The target was the Peptidase M15A C-terminal domain-containing protein.

Target sequence: MSKYFTLPELLHSDVAIRNKIENLPSFEQVENLNLLANTILDKIREKYGSPIRVTSGFRNLAVNAFVKGAKNSQHCVGKAADLQPYRGTVKDLFNCIEGMVKRGELEVGQLIDEYNYSWVHVSLPDYNHHNQILHLR

Starting minibinder sequence: QRLSRAQIQQIYEDAGFPPEQARRLARATADYTEAEVREFARRLLRFRRENGESELDYLIALYASR

The two are predicted to dock like this:
Amino acid sequence: MSKYFTLPELLHSDVAIRNKIENLPSFEQVENLNLLANTILDKIREKYGSPIRVTSGFRNLAVNAFVKGAKNSQHCVGKAADLQPYRGTVKDLFNCIEGMVKRGELEVGQLIDEYNYSWVHVSLPDYNHHNQILHLR
Amino acid sequence: QRLSRAQIQQIYEDAGFPPEQARRLARATADYTEAEVREFARRLLRFRRENGESELDYLIALYASR
Repeated sequence: MSKYFTLPELLHSDVAIRNKIENLPSFEQVENLNLLANTILDKIREKYGSPIRVTSGFRNLAVNAFVKGAKNSQHCVGKAADLQPYRGTVKDLFNCIEGMVKRGELEVGQLIDEYNYSWVHVSLPDYNHHNQILHLR
Repeated sequence: QRLSRAQIQQIYEDAGFPPEQARRLARATADYTEAEVREFARRLLRFRRENGESELDYLIALYASR
């Protein structure tokens, strides 16, 4: 059970609401979101010590196409979330998570600084991604 | 052999879902085989155990709105 994150929060999409897109996950994708929240997001929240905003969680294929997301985005299968802290900087949050990964306190698929610390992207490990740390501009 | 909607609903009720939830689930899974219904029921009961009743109610209402 996630201590800090709810299913409505992880499914919320302003893009979907504004454009009348039904952002409905499959139950398998709900199970992925539950795993993401319980094994990654809660640990990040505990370590960071203050509230973290989920700016983008699950995106169905229609939402993802609308925002011009990558075709194989981990958001489309419920395995990724984009984060911003309410207190401190995005860089502070990124550095916190990076430290956890390097110390072996947290396993991720990808940890990404997107658009020069505009937000932090984290995802579940999978066959192709394990503790991959990226800085994208 | 396909199950009727009432037969599917009874499987969910027997698994421990309240009648109103079981009705919604039977509608959402009307095309499921008996094996698929029983498997889905087990996964939903696990979800309820891990996330609580209000998260499950939200999920079922979300699927029922389709």

All structures and binding outcomes described here came from computation, and none was measured.

The first step was F40W, in helix 3 of the binder, where the phenylalanine rested against target F27. The variant ranked lower, so the starting design remained the parent sequence. W40 still met F27, and binder R43 gained packing with target E31. The larger ring found no new partner, which suggested that its extra bulk was of little use here.

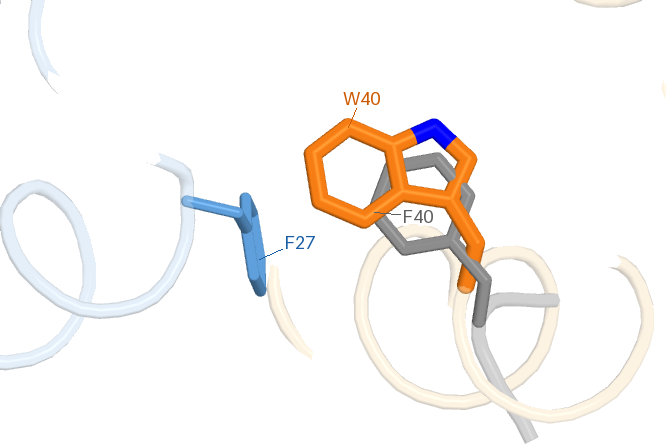
F40W beside target F27, with the old side chain in gray, the new one in orange and the target in blue. Each close-up shows one of several predicted models, with close polar atoms joined by dashes; the description keeps to bonds found in a majority of the models.

Step 2 combined R43H+R66L. In helix 3, R43 lay against target F27 and formed a salt bridge with target E31, while R66, at the binder's C terminus, touched target L24. Predicted affinity was far lower, and the pair was dropped. The binder could no longer be placed reliably. Histidine, being shorter and mostly uncharged, may have failed to sustain the salt bridge, though R66L could also have contributed.

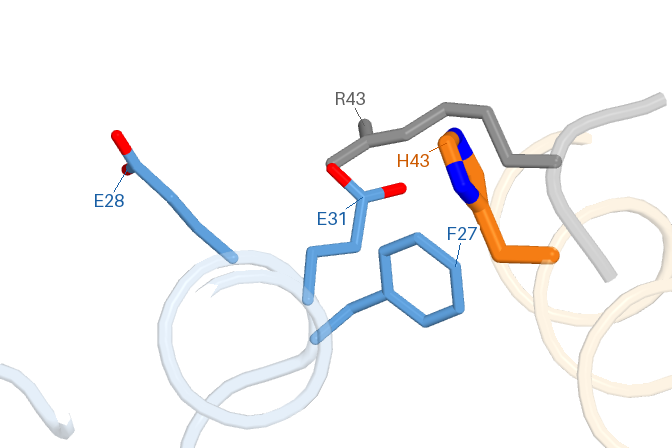
R43H with target F27, E28 and E31.

Step 3, F47R+Y58D, replaced a helix 3 ring that met target F27 and V30 and a helix 4 ring that met target L7 and P8. The modelled interface deteriorated sharply, and the parent sequence stayed. No dependable binding mode emerged. Both mutations set charges against nonpolar partners, where shedding water was probably costly.

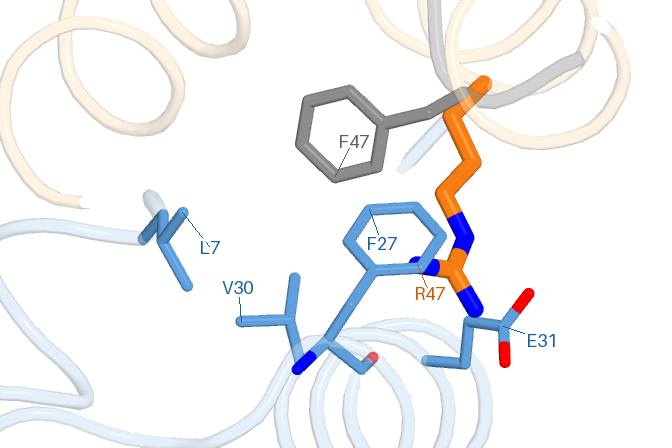
F47R overlaid on the parent pose, near target L7, F27, V30 and E31.

In step 4, E55D+Y58D altered helix 4, where E55 hydrogen-bonded to the backbone of target L7 and Y58 covered target L7 and P8. The variant was far inferior by the score and was discarded. Its position on the target was uncertain. Loss of the aromatic cover was a plausible cause shared with step 3, but neither step tested Y58D alone.

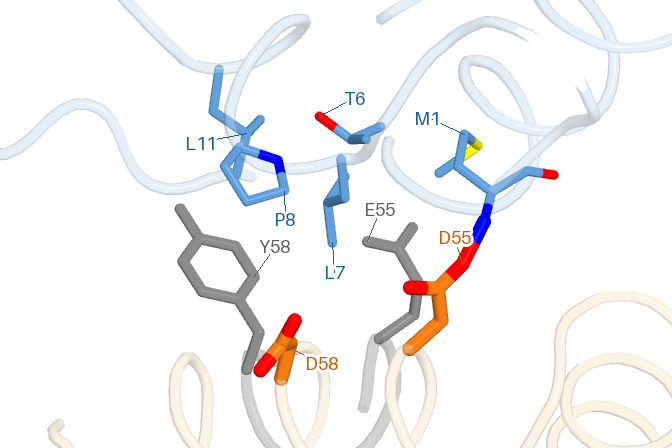
E55D+Y58D with target T6, L7, P8 and L11.

Step 5 changed the binder's tail with S65H+R66Y. S65 had no consistent partner, and R66 leaned on target L24. Predicted affinity was lower, and neither mutation was kept. H65 likewise made no lasting contact, while Y66 touched both E22 and L24 on the target. These contacts did not explain the decline: touching more of the target was no guarantee of a better design.

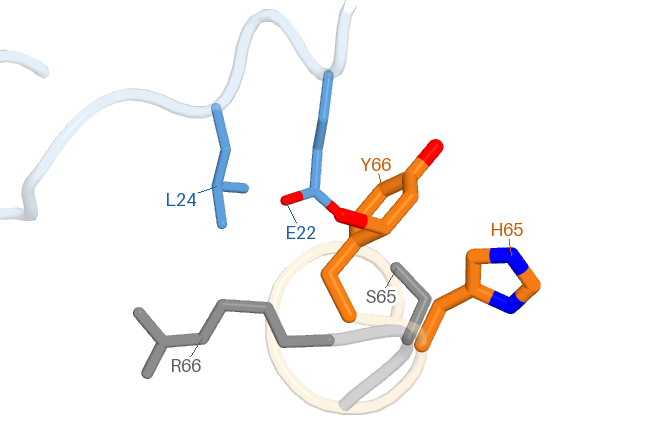
S65H+R66Y with target E22 and L24.

Step 6 applied F40D+E55D to the ring beside target F27 and the glutamate bonded to the backbone of target L7. This design ranked far lower and was set aside. The prediction gave no clear placement. A small, charged aspartate was probably a poor neighbor for the F27 ring, although its effect could not be separated from that of E55D.

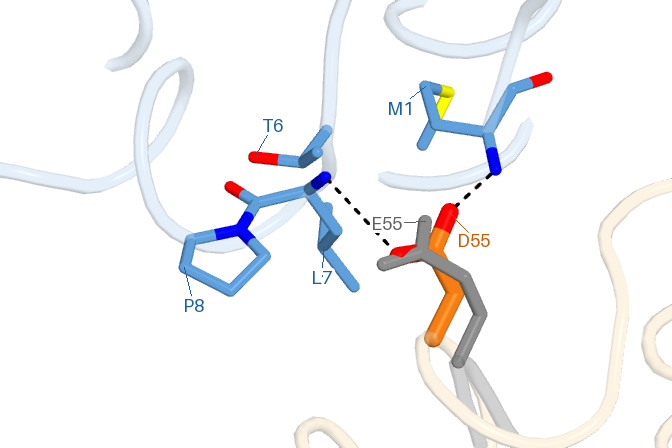
E55D with target M1, T6, L7 and P8.

N51H+R66W followed in step 7. N51, in helix 3, only grazed target M1 and N34, and R66 contacted target L24. The pair was expected to reduce affinity greatly, so the parent sequence stood. There was no trustworthy complex from which to read a cause. Leucine, tyrosine and tryptophan at binder position 66 had now all appeared in poorer variants, though always beside another mutation.

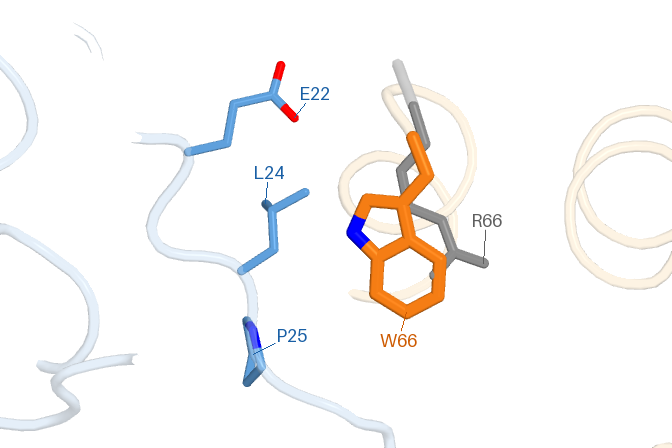
R66W with target E22, L24 and P25.

Step 8, N51R+E55D, lengthened the residue that brushed target M1 and N34 and shortened the one bonded to the backbone of target L7. The modelled interface improved, and this variant became the parent sequence. R51 hydrogen-bonded to target S2 and the backbone of target F5, and lay along target N34. D55 kept the L7 bond and nestled against target T6 and L7, while binder F47 lost contact with target F27. Arginine's reach and multiple hydrogen-bond donors plausibly suited this polar stretch, but the gain belonged to the two mutations together.

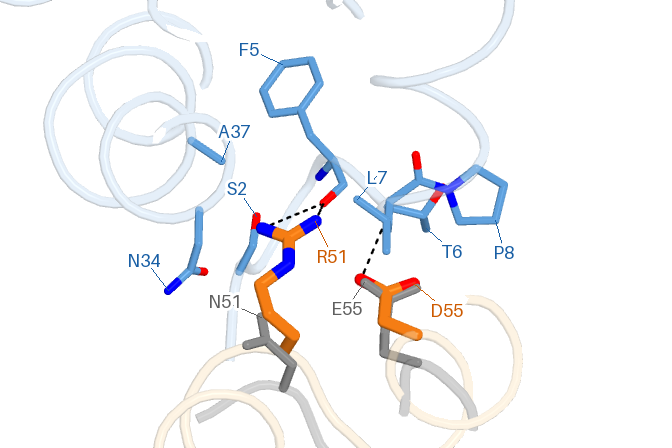
N51R+E55D with target S2, F5, T6, L7 and N34.

Step 9 tried R43H+R51N, replacing the arginine that engaged target F27 and E31 and the one that reached target S2, F5 and N34. Predicted affinity was far lower, and both arginines were retained. The variant had no well-defined position on the target. Two shorter side chains may have fallen short of their polar partners, weakening the hold of helix 3 in two places.

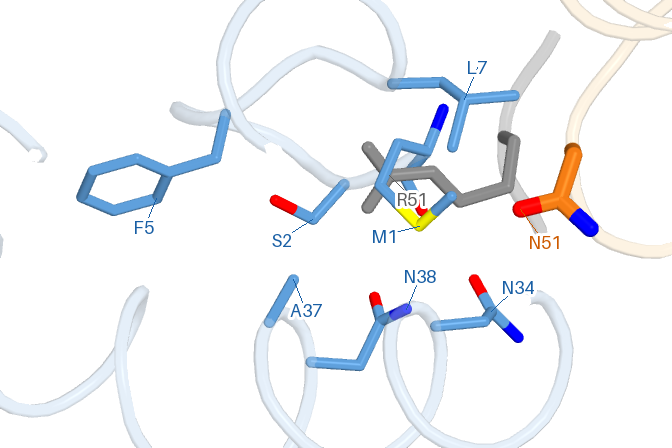
R51N with target S2, F5, L7, N34 and N38.

In step 10, L44R+R51L changed a helix 3 leucine touching target F27 and the arginine bonded to target S2 and F5. The result ranked far below the parent sequence and was abandoned. Its binding geometry was unresolved. The chemistry was probably mismatched at both sites, with a charge facing an aromatic ring and a hydrocarbon side chain facing hydrogen-bond acceptors.

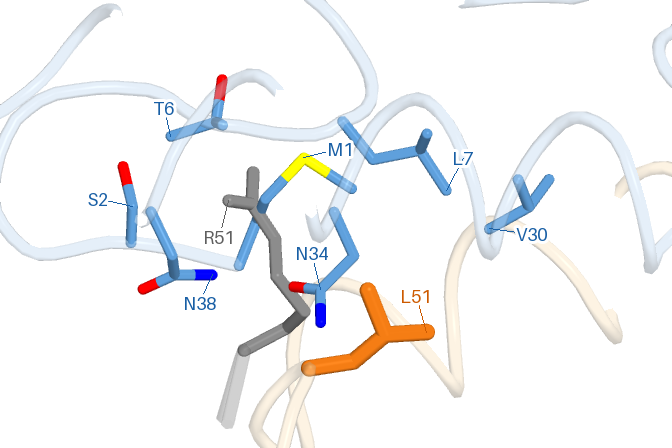
R51L with target S2, L7, V30, N34 and N38.

Step 11 introduced D55M+Y63L in helix 4. D55 touched target T6 and L7 and bonded to the L7 backbone, while Y63 lay against target L24 and bonded to the backbone of target P25 and F27. The modelled interface deteriorated severely, and the mutations were dropped. No reliable arrangement was found. Neither new side chain could readily reproduce those hydrogen bonds, and leucine also lacked tyrosine's broad ring, so several losses may have mattered.

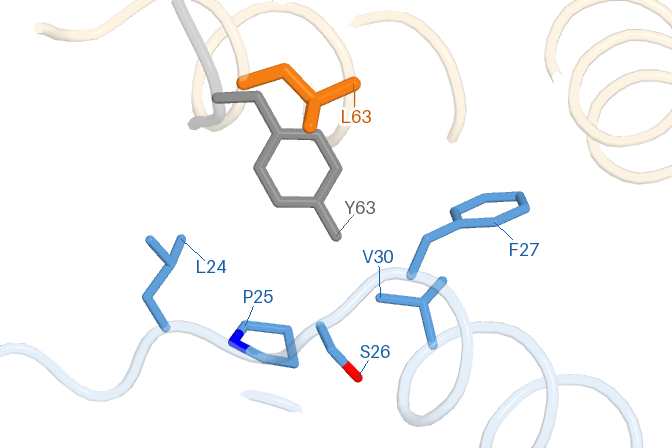
Y63L overlaid on the parent pose, near target L24, P25, S26, F27 and V30.

Step 12, R43W+Y63L, changed two binder neighbors of target F27: R43, which also paired with target E31, and Y63, which also met target L24 and P25. By the score the variant was far inferior, and it was not kept. The binder's orientation was left in doubt. Removing a salt bridge and an aromatic ring together may have loosened the fit around F27.

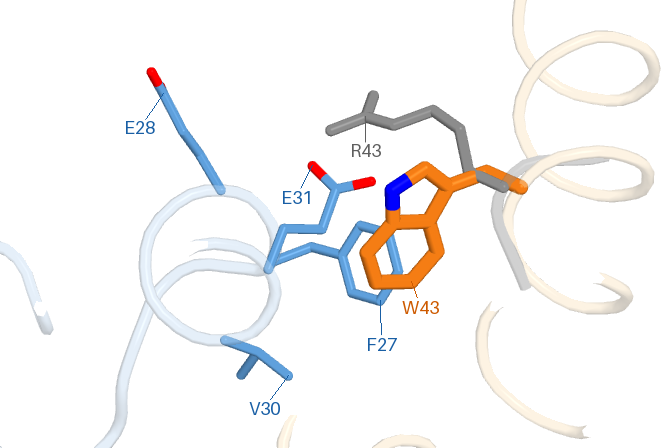
R43W overlaid on the parent pose, near target F27, E28, V30 and E31.

Step 13 made the single mutation F47I in helix 3, where the phenylalanine by now touched only target V30. Predicted affinity was higher, and I47 entered the parent sequence. It fitted against target F27 and N34. Elsewhere, binder E50 gained a hydrogen bond to target N38, binder Y58 reached target L11, and binder Y63 bonded to the backbone of target S26. A compact, branched side chain apparently let both helices settle more snugly while keeping the site nonpolar.

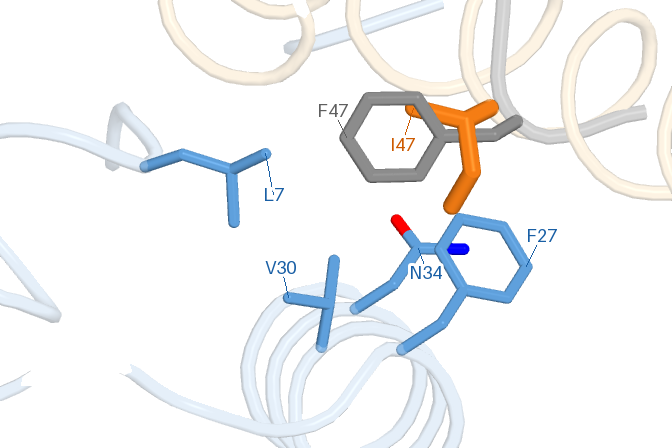
F47I with target L7, F27, V30 and N34.

Step 14 used two charge-preserving mutations, E50D+R66K. In helix 3, E50 hydrogen-bonded to target N34 and N38 and shared a main-chain bond with target S2, while R66 touched target L24. The variant ranked about level with the parent sequence, which was retained. D50 kept the asparagine bonds and sat against both residues, but lost the S2 bond, and K66 had no regular partner. Binder R46 gained a salt bridge with target E31, and binder R51 met target K3. These gains and losses may have cancelled.

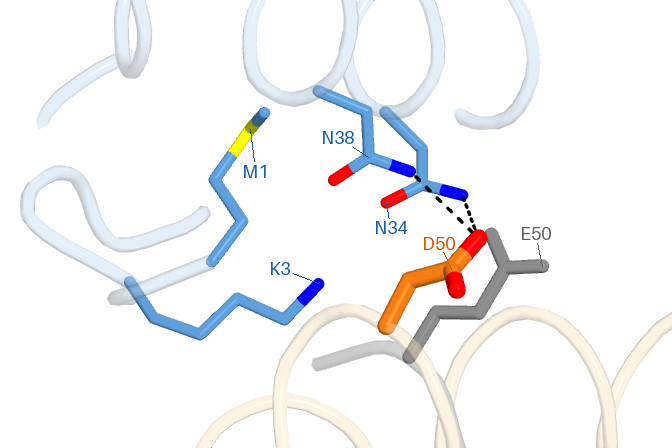
E50D with target M1, K3, N34 and N38.

In step 15, D55E+Y63F lengthened the acid beside target T6 and L7 and removed the hydroxyl from Y63. That tyrosine touched target L24 and F27 and bonded to the target backbone at P25, S26 and F27. The pair was expected to enhance affinity and was carried forward. E55 kept the bond to the L7 backbone and contacted target T6 and P8, while F63 rested against target P25, S26, F27 and V30. Binder L62 gained target P25, and binder Y58 lost target L11. The tyrosine's hydrogen bonds thus seemed dispensable, perhaps because close ring packing made up for them, though neither mutation was tested alone.

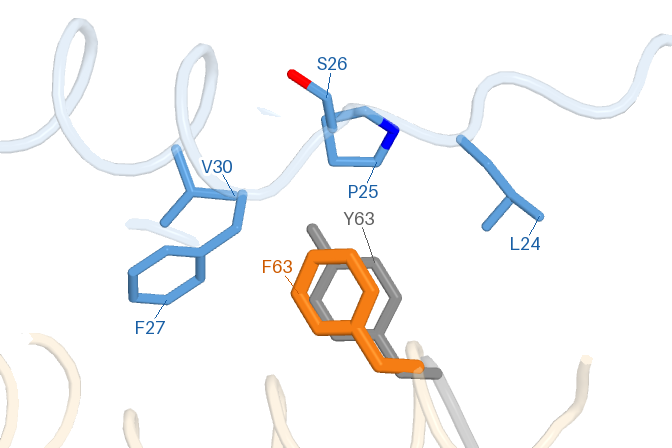
Y63F with target L24, P25, S26, F27 and V30.

Step 16 paired R43W+E55D. R43 still engaged target F27 and E31, and E55 met target T6, P8 and the L7 backbone. The design ranked far lower and was discarded. The binder adopted a different pose, in which W43 touched target L24, P25 and V30 and bonded to the P25 backbone, while D55 sat against target F27. As D55 had been tolerated in earlier parent sequences, trading the salt bridge for a bulky ring was the likelier cause, though not a proven one.

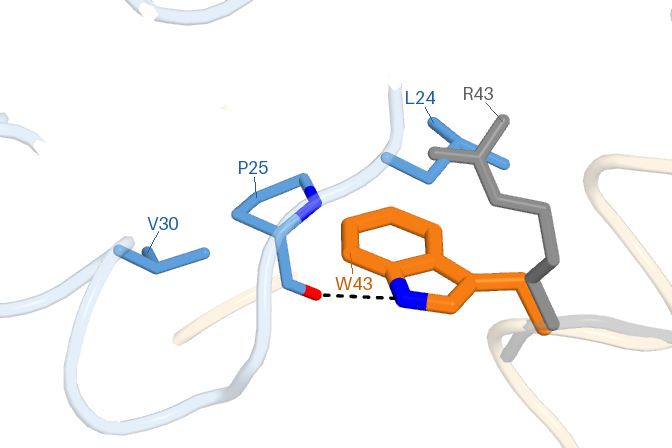
R43W with target L24, P25 and V30, the parent binder overlaid on the variant's pose.

Step 17 tested R51P+L62I. R51 hydrogen-bonded to target N34, N38 and the F5 backbone, touched target L7, and lay near the like charge of target K3. L62, in helix 4, contacted target L24 and P25. Predicted affinity was far lower, leaving the parent sequence in place. No convincing complex was obtained. Proline could not supply arginine's hydrogen bonds and may have distorted helix 3, while the share due to L62I remained unknown.

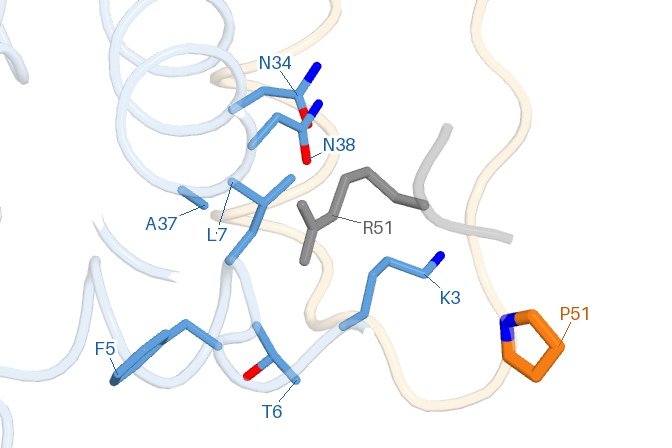
R51P overlaid on the parent pose, near target K3, F5, L7, N34 and N38.

Step 18, R51Q+E55M, replaced the arginine bonded to target F5, N34 and N38 and the glutamate bonded to target L7. The modelled interface deteriorated greatly, and neither mutation was adopted. The binder's placement was unreliable. Glutamine offered less reach and methionine no carboxylate, so both links to the target backbone may have been lost.

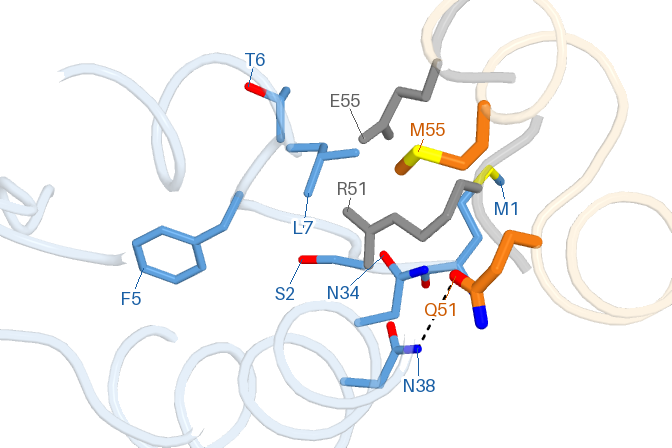
R51Q+E55M with target F5, T6, L7, N34 and N38.

Step 19 was R51E alone, reversing the charge of the residue that lay near target K3 and bonded to target F5, N34 and N38. It was expected to reduce affinity drastically, and R51 stayed. The prediction yielded no settled binding mode. Although glutamate might have attracted K3, it was shorter and could not ordinarily donate side-chain hydrogen bonds. Arginine's bonding network therefore seemed to outweigh any repulsion from the lysine.

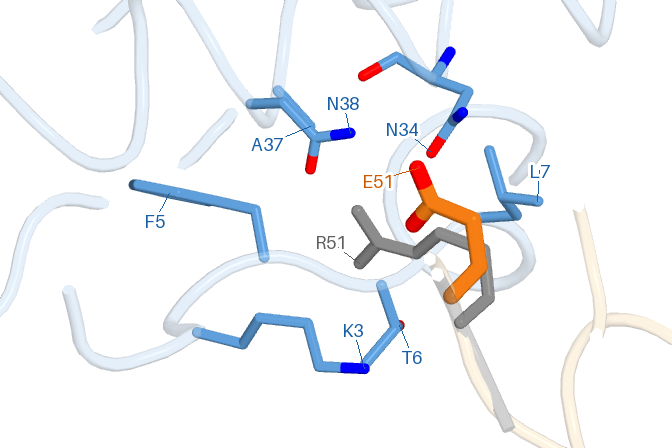
R51E overlaid on the parent pose, near target K3, F5, L7, N34 and N38.

The best design overall came from step 15. It differed from the start by F47I+N51R+Y63F, position 55 having returned to glutamate. It ranked far higher than the starting design, and its interface was predicted with confidence.

Final minibinder sequence: QRLSRAQIQQIYEDAGFPPEQARRLARATADYTEAEVREFARRLLRIRRERGESELDYLIALFASR

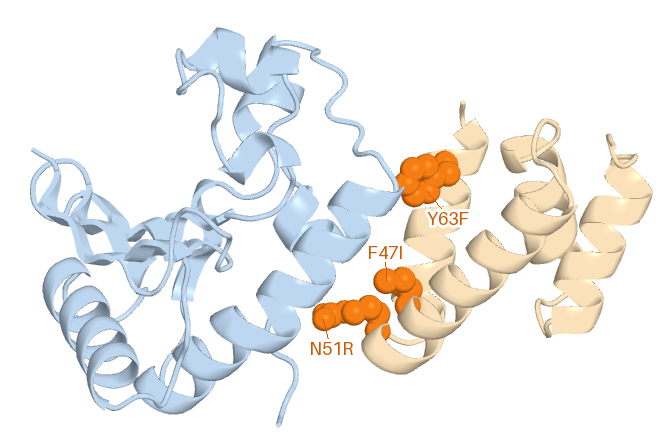
The whole final complex, with the target in pale blue, the binder in pale orange and the side chains of F47I+N51R+Y63F as orange spheres.

The predictions favored a binder that covered the target's nonpolar patch with helices 3 and 4. Binder F40, L44, I47 and F63 gathered around target F27, while binder L59 met target L7 and V30, Y58 met target P8, and L62 met target L24 and P25. Fit seemed to count for more than size, since phenylalanine was preferred to tryptophan at binder position 40, and isoleucine to phenylalanine at 47. At 63, the favored designs kept an aromatic ring but did not need its hydroxyl.

Around that core, the predictions favored polar anchors on the binder: arginine at 43 for target E31, arginine at 51 for the target's F5 backbone, N34 and N38, an acid at 50 for the same asparagines, and an acid at 55 for the target's L7 backbone. The clearest mutation to avoid was charge reversal at 51. On the weaker evidence of paired mutations, the predictions also disfavored charges at 40, 44, 47 or 58, replacement of R43, proline or other shorter residues at 51, methionine at 55, leucine at 63, and bulky hydrophobic or aromatic residues at 66.